A binder for this site on PilV, the shufflon pilus tip adhesin of Arsenophonus nasoniae, had to solve two chemical problems together: satisfying the backbone hydrogen-bonding groups along an exposed strand, and covering the aromatic and aliphatic side chains around it. The starting design was a 66-residue minibinder that presented two strands and two helices to this surface.

Target sequence: MNIPEAAPLRRSRVACYVQKVVVEGSSCPSNGLVSRDVKGALLSCQTGRWTKTTGLGPVSYHKTNSGAKNIGSHDFCAIAGFHLPGSHFDYVACHVKPDEHKNWILSGGPQFFVRFQCEAICIN

Starting binder: MKKSDYFVVEIHINGHIIVVMMSKKISEKEYEDILEEIFKYFGVKTTEEQLKKAAKQVLELAKEQQ

A model of the two together, with the target as the first chain:
């Protein structure tokens, strides 16, 4: 038995997942998973199928095509999508996180400031 | 460049979630360099061990994509 030093899981926790777009009504492998459809609608796995989550408060969508943008106060935000303006990028990265005042900051980069978009969906 | 030459990964690290669309790379070092740039840009502090682990995970995920 190897006890990992564990990067003792709390201090070295890194989880990387493929960002998947799913189709409402299609099969999903485990209830409780969360994803989105091609339009960015939030879906959760319920009874084995991707289902629009009803009963959430109003959702809002936000986007930035340059550095950091304050997208306001929300209960929760997640990256919902992104667009690349062309074929000569190595990568585009999108990030959303609340600051100490519960204002959510949506940002994208670090590559050059061309017409990329990072989109966030927020629940209120 | 073909759409199939890119993949999307969501990275959870130190309380940050970063969504990255990037072209497939061959080596772990290439991913490590890209991720280091990304983490520095967003102010995500990592140890060298965390960075290498993230790069290894991204490489393995990229191999699973066609």
């Amino acid at each position: 038995m190897n006890i990992p030093e564990a990067a003792p899981l709390r201090r070295s926790r890194v989880a990387c997942y493929v960002q998947k777009v799913v189709v409402e009504g299609s099969s999903c492998p485990s209830n409780g998973l969360v994803s989105r459809d091609v339009k960015g609608a939030l879906l959760s796995c319920q009874t084995g199928r991707w289902t629009k989550t009803t009963g959430l408060g109003p959702v809002s969508y936000h986007k930035t095509n340059s550095g950091a943008k304050n997208i306001g106060s929300h209960d929760f935000c997640a990256i919902a999508g992104f667009h690349l303006p062309g074929s000569h990028f190595d990568y585009v990265a999108c990030h959303v996180k609340p600051d100490e005042h519960k204002n959510w900051i949506l940002s994208g980069g670090p590559q050059f400031f061309v017409r990329f978009q990072c989109e966030a969906i927020c629940i209120n | 460049m073909k759409k199939s030459d890119y993949f999307v990964v969501e990275i959870h690290i130190n309380g940050h979630i970063i969504v990255v669309m990037m072209s497939k790379k061959i080596s772990e070092k290439e991913y490590e360099d890209i991720l280091e740039e990304i983490f520095k840009y967003f102010g995500v502090k990592t140890t060298e061990e965390q960075l290498k682990k993230a790069a290894k995970q991204v490489l393995e995920l990229a191999k699973e994509q066609q």

All structures and effects here came from prediction, and real binding may differ. Each trial made substitutions in the binder and was compared with the template, the best design up to that point.

## Trial 1: I17L+F42I

Binder I17, in the second strand, grazed target C94, H95 and V96, while F42, in the first helix, lay against target A93, C94, H95, S107 and G108. Predicted affinity decreased sharply, and the binder could not be placed reliably. A flat ring may suit that glycine-lined surface better than a branched chain, although I17L could also have been responsible.

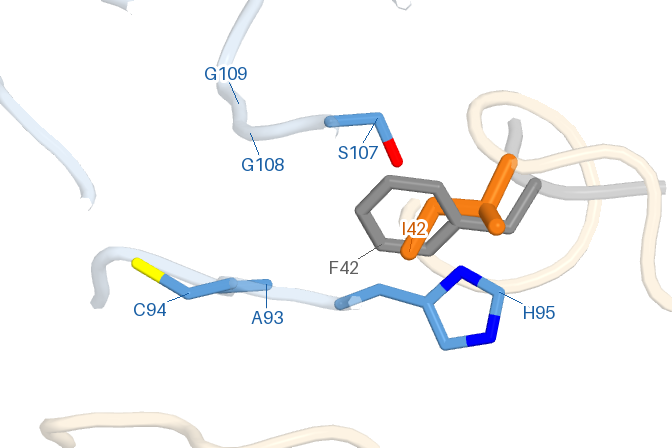
F42I beside target A93, C94, H95 and S107 to G109, with the old side chain gray, the new one orange and target residues blue. Each close-up shows one of several predicted models, with close polar atoms joined by dashes; the text counts only contacts that most of the models share.

## Trial 2: I38R

I38, in the first helix, rested on target Y91 and A93. Arginine there was predicted to be damaging. No dependable pose emerged, perhaps because a long, charged side chain fitted poorly against this largely nonpolar patch.

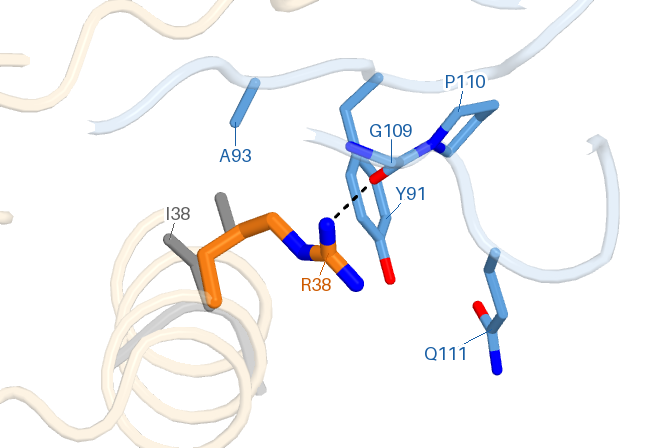
I38R near target Y91, A93 and P110.

## Trial 3: I38T

The same isoleucine, lying over target Y91 and A93, became threonine. This was expected to enhance affinity greatly, and the design became the template. T38 only brushed target Y91, A93 and P110. Elsewhere, binder M22 left target Y91, and binder S23 and K25 lost their backbone hydrogen bond and salt bridge to target D90. Those losses did not explain the gain, but with the arginine result it suggested that a smaller residue let the helix settle more comfortably.

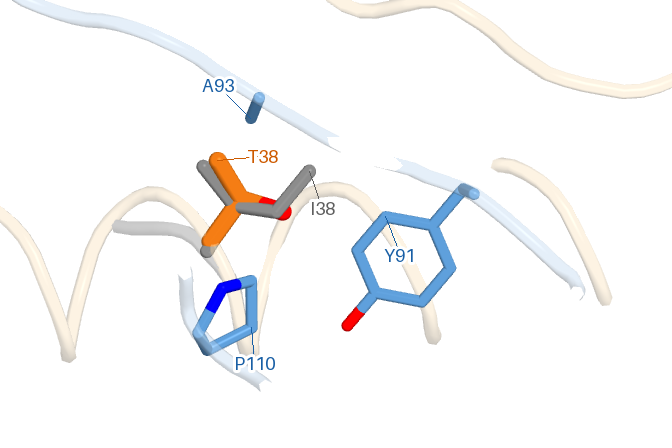
I38T with target Y91, A93 and P110.

## Trial 4: E10K+E37F

E10, in the first strand, paired through its backbone with target Y17. E37, in the first helix, hydrogen-bonded to target Y91 and leaned on P110. The pair was expected to reduce affinity severely. K10 kept the backbone pairing, while F37 touched both of the old partners but had no hydrogen bond. That missing bond or the removal of two negative charges may have mattered, but the substitutions could not be separated.

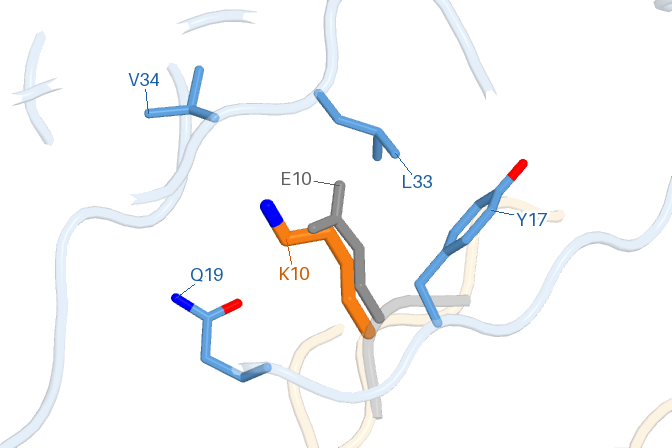
E10K near target Y17, Q19, L33 and V34.

## Trial 5: S23K

S23, in the second strand, made only glancing contact with target D90. With lysine, predicted affinity decreased. K23 found no lasting partner, although binder M1 now reached target F89. Being near an aspartate was apparently not enough to secure a salt bridge in this pose.

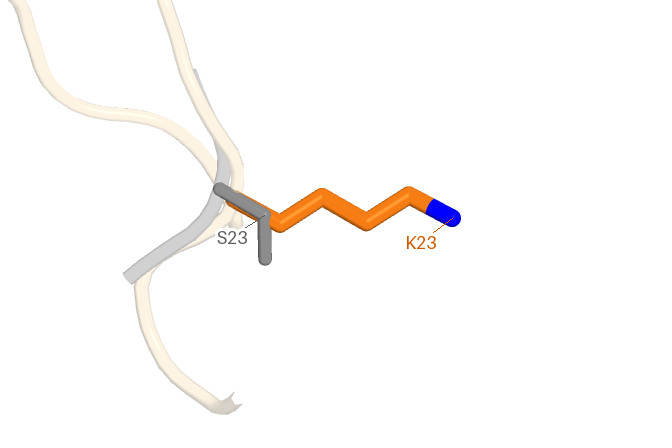
S23K, with no target residue close enough to be drawn.

## Trial 6: M1V

The N-terminal methionine skimmed target H88. Valine was predicted to be tolerated, and the template stayed unchanged. V1 sat more firmly against H88, but a contact at a probably mobile chain end seemed to be worth little by itself.

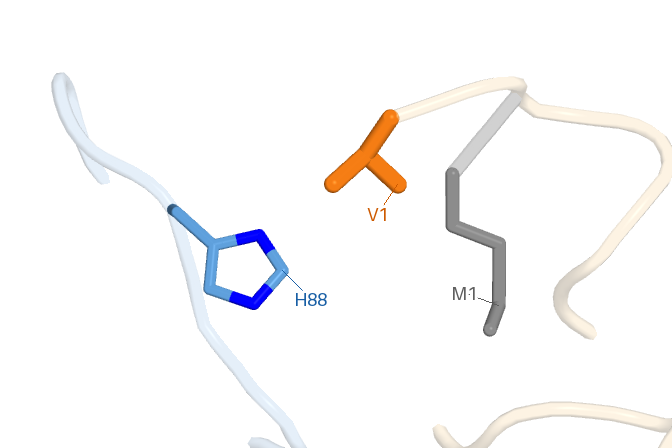
M1V next to target H88.

## Trial 7: Q50E

Q50, in the second helix, lay against target V14. Predicted affinity was essentially unchanged with glutamate, which was not kept. The similarly shaped E50 preserved that contact, suggesting that charge mattered little here. Binder M21 lost its contact with target F89 at no evident cost.

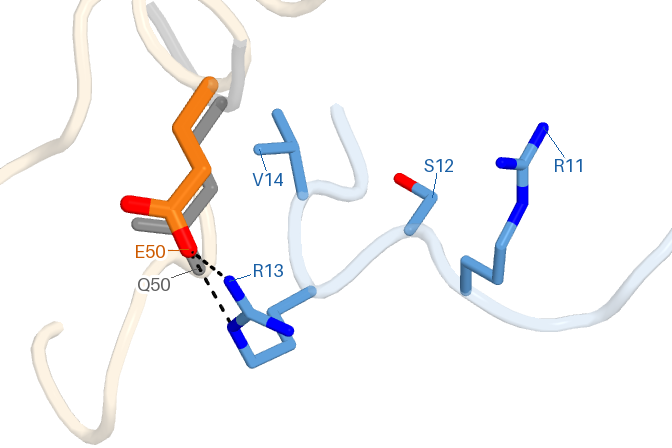
Q50E beside target R11 to V14.

## Trial 8: H16T+A54P

Binder H16, in the second strand, hydrogen-bonded to target H95 and pressed against both it and K97. A54, in the second helix, lightly touched target V14 and C16. The combination was predicted to be highly damaging, leaving no trustworthy pose. Threonine probably lacked the histidine's reach, and proline tends to break helices, so either could have been the cause.

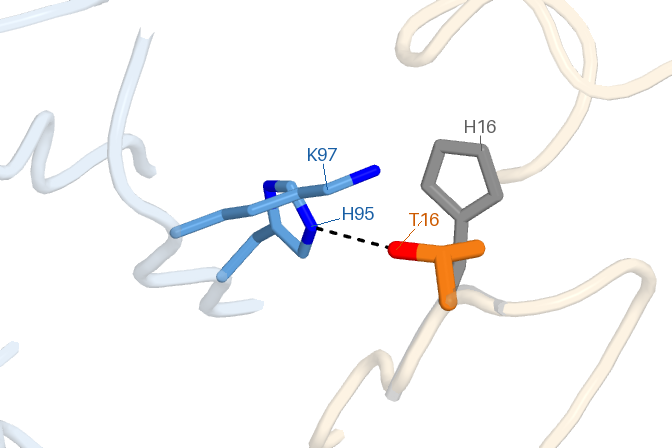
H16T with target H95 and K97.

## Trial 9: E37F+K53Q

E37 was hydrogen-bonded to target Y91 and in contact with P110, and K53, in the second helix, rested on target V14. Replacing both was expected to reduce affinity. F37 again kept only nonpolar contact, Q53 just grazed target R13 and V14, and binder Y6 lost its hydrogen bond to the target F89 backbone. Two setbacks involving E37F hinted that the glutamate was useful, though it was never replaced alone.

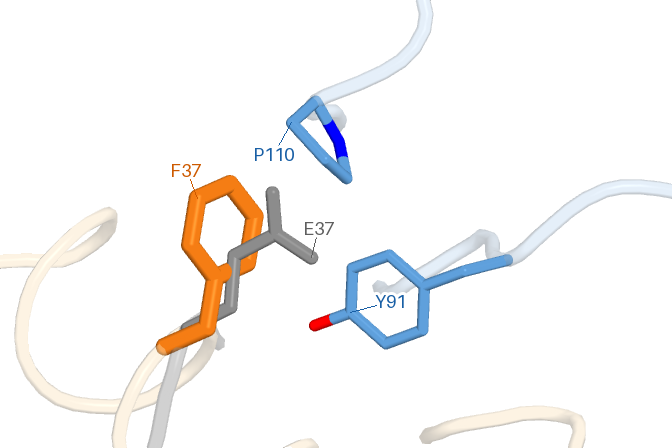
E37F against target Y91 and P110.

## Trial 10: M1V+S23K

This trial combined two earlier substitutions, at positions that lightly touched target H88 and D90, respectively. Predicted affinity increased, and both entered the template. The pose shifted, with V1 brushing target H88 and K23 brushing target F89 and D90. Neither substitution had helped alone, so the benefit probably came from their joint effect on how the binder sat.

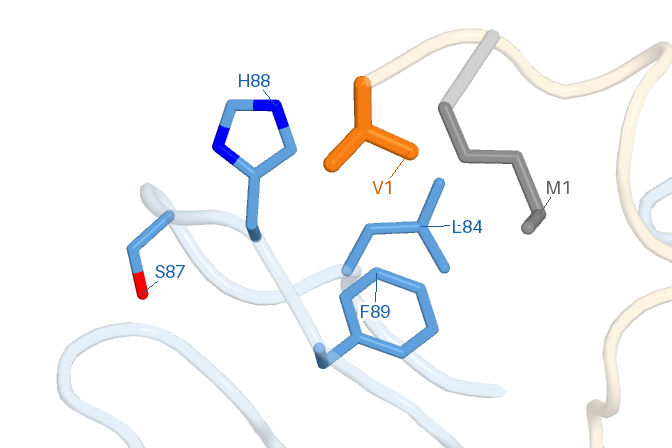
M1V near target L84, S87, H88 and F89, with the old binder laid onto the new pose.

## Trial 11: A54I

In the shifted pose, A54 had no consistent contact with the target. Isoleucine was predicted to be advantageous and was carried forward. I54 had no steady partner either, but the first strand gained contacts: binder V8 met target Q19, and binder H12 and I13 formed backbone hydrogen bonds with target V14 and R13, respectively. The larger side chain may have acted indirectly, bracing that strand from within the binder.

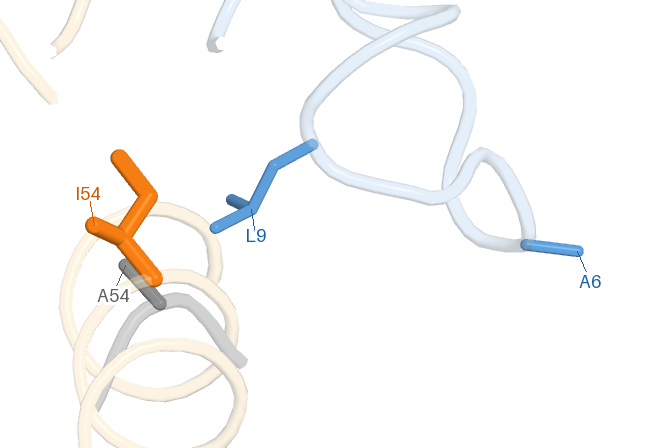
A54I with target A6 and L9.

## Trial 12: I13V

Binder I13 paired with the backbone of target R13 and nestled against V14. Shortening it to valine decreased predicted affinity steeply. V13 held no stable contact, binder V9 left target C16, and binder E10 lost its hydrogen bond and packing with target Y17. The extra carbon of isoleucine may have helped hold much of the first strand in position.

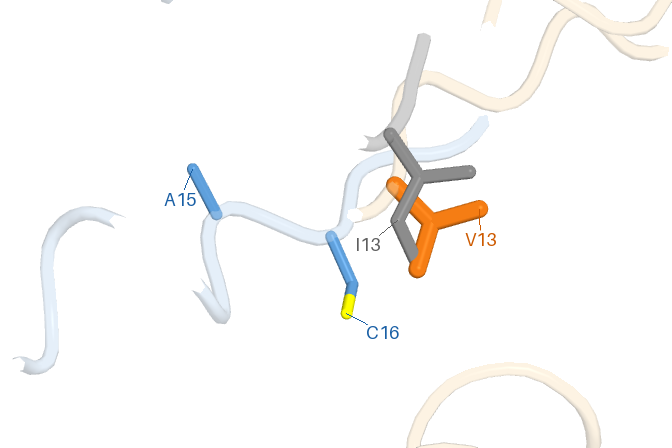
I13V near target A15 and C16, with the old binder laid onto the new pose.

## Trial 13: Y6K

Y6, in the first strand, lay against target F89 and hydrogen-bonded to its backbone. Lysine was expected to reduce affinity. K6 still touched F89 but bonded to the target S87 backbone instead, and binder H12 and I13 lost their backbone pairing. A flexible chain was probably a poorer partner for the phenylalanine than an aromatic ring.

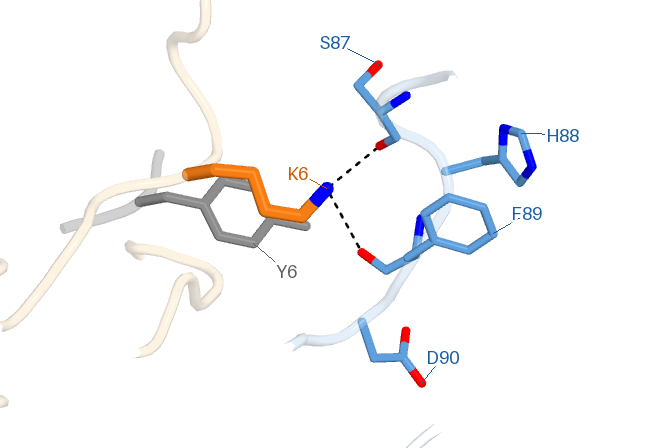
Y6K beside target S87, H88, F89 and D90.

## Trial 14: K3L+E32K

K3, near the N-terminus, grazed target L84, while E32, in the first helix, had no regular target contact. Together the substitutions were predicted to be tolerated, but were not adopted. L3 made fuller contact with L84, and K32 remained unengaged. The added nonpolar contact may have been offset by the loss of hydrogen bonds from binder E10, H12 and I13.

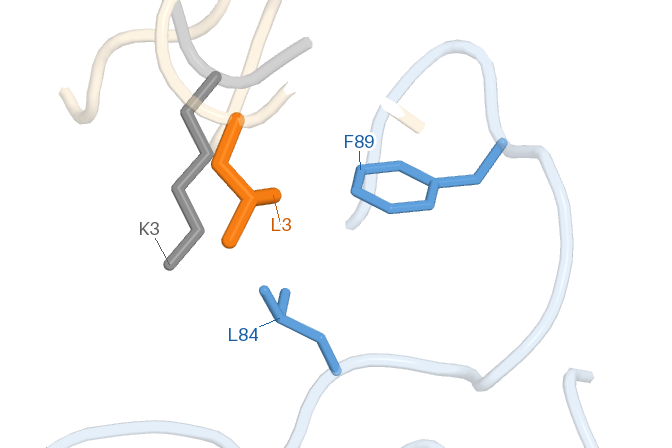
K3L near target L84 and F89.

## Trial 15: Q65I

Q65, at the end of the second helix, rested on target V18. Isoleucine left predicted affinity about where it was, so the template stood. I65 kept the contact, while binder H12 lost its backbone bond to target V14. Extra hydrophobicity seemed to offer little at this edge.

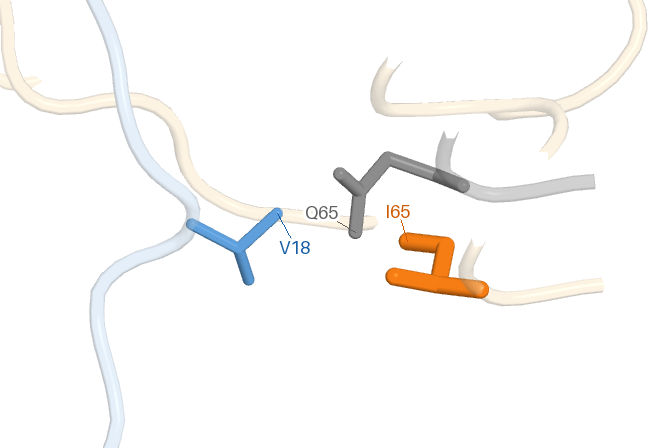
Q65I against target V18.

## Trial 16: K23F+I34M

In this template, K23 formed a salt bridge with target D90, and I34, in the first helix, lay on target Y91. The double substitution was predicted to be damaging. F23 merely skimmed D90, whereas M34 stayed on Y91. Binder E10 gained a hydrogen bond to target Q19, but binder H12 and I13 lost their backbone pairing. The missing salt bridge was a plausible cause, though I34M may have contributed.

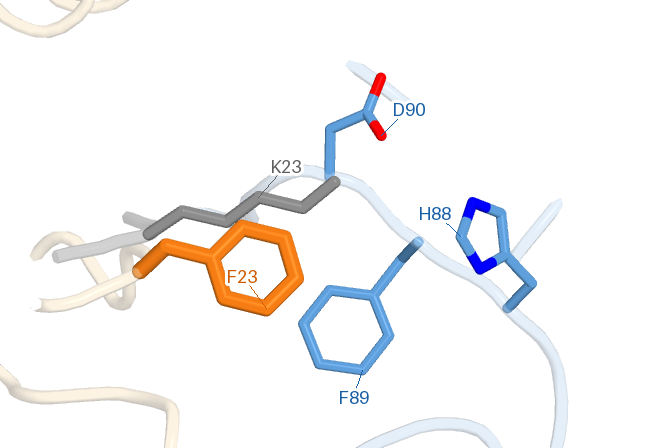
K23F near target H88, F89 and D90.

## The resulting design

The best design was that of trial 11, carrying M1V+S23K+I38T+A54I. Its predicted affinity was far above that of the start, and its interface was modelled with confidence.

Final binder: VKKSDYFVVEIHINGHIIVVMMKKKISEKEYEDILEETFKYFGVKTTEEQLKKIAKQVLELAKEQQ

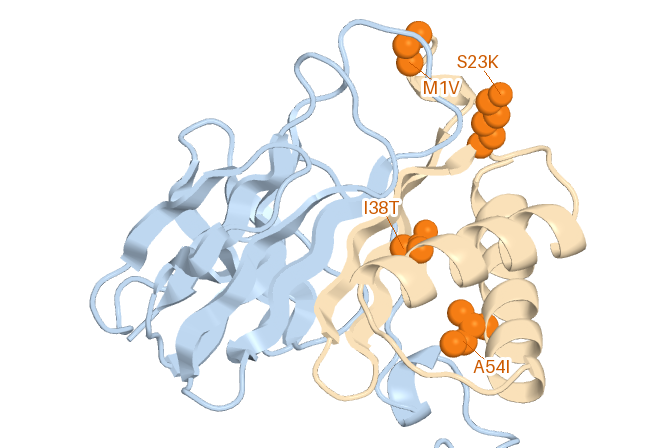
The whole final complex, with the target pale blue, the binder pale orange and the side chains that differ from the start as orange spheres.

The predictions favored a binder that paired backbones on two fronts. Binder I17, V19 and M21 bonded to target V96, C94 and V92, while their nonpolar side chains covered target F76, I79, F82, L84 and F89. Binder H12 and I13 paired with target V14 and R13. Those two bonds came and went, sometimes at no net cost, but isoleucine at 13 was strongly preferred to valine.

Around these strands, the predictions favored tyrosine at binder position 6 against target F89, small threonine at 38 near target Y91 and A93, and bulkier isoleucine at 54. Lysine at 23, facing target D90, helped only in company with V1. The best design also kept aromatic Y41 and F42 over target G108 and G109, H16 bonded to target H95, and E10 and E37 bonded to target Y17 and Y91, though none was tested alone.

The predictions argued against arginine at binder position 38, lysine at 6 and a shorter side chain at 13. Less certainly, they disfavored proline within the second helix, a nonaromatic residue at 42, and phenylalanine in place of the charged residues at 23 and 37.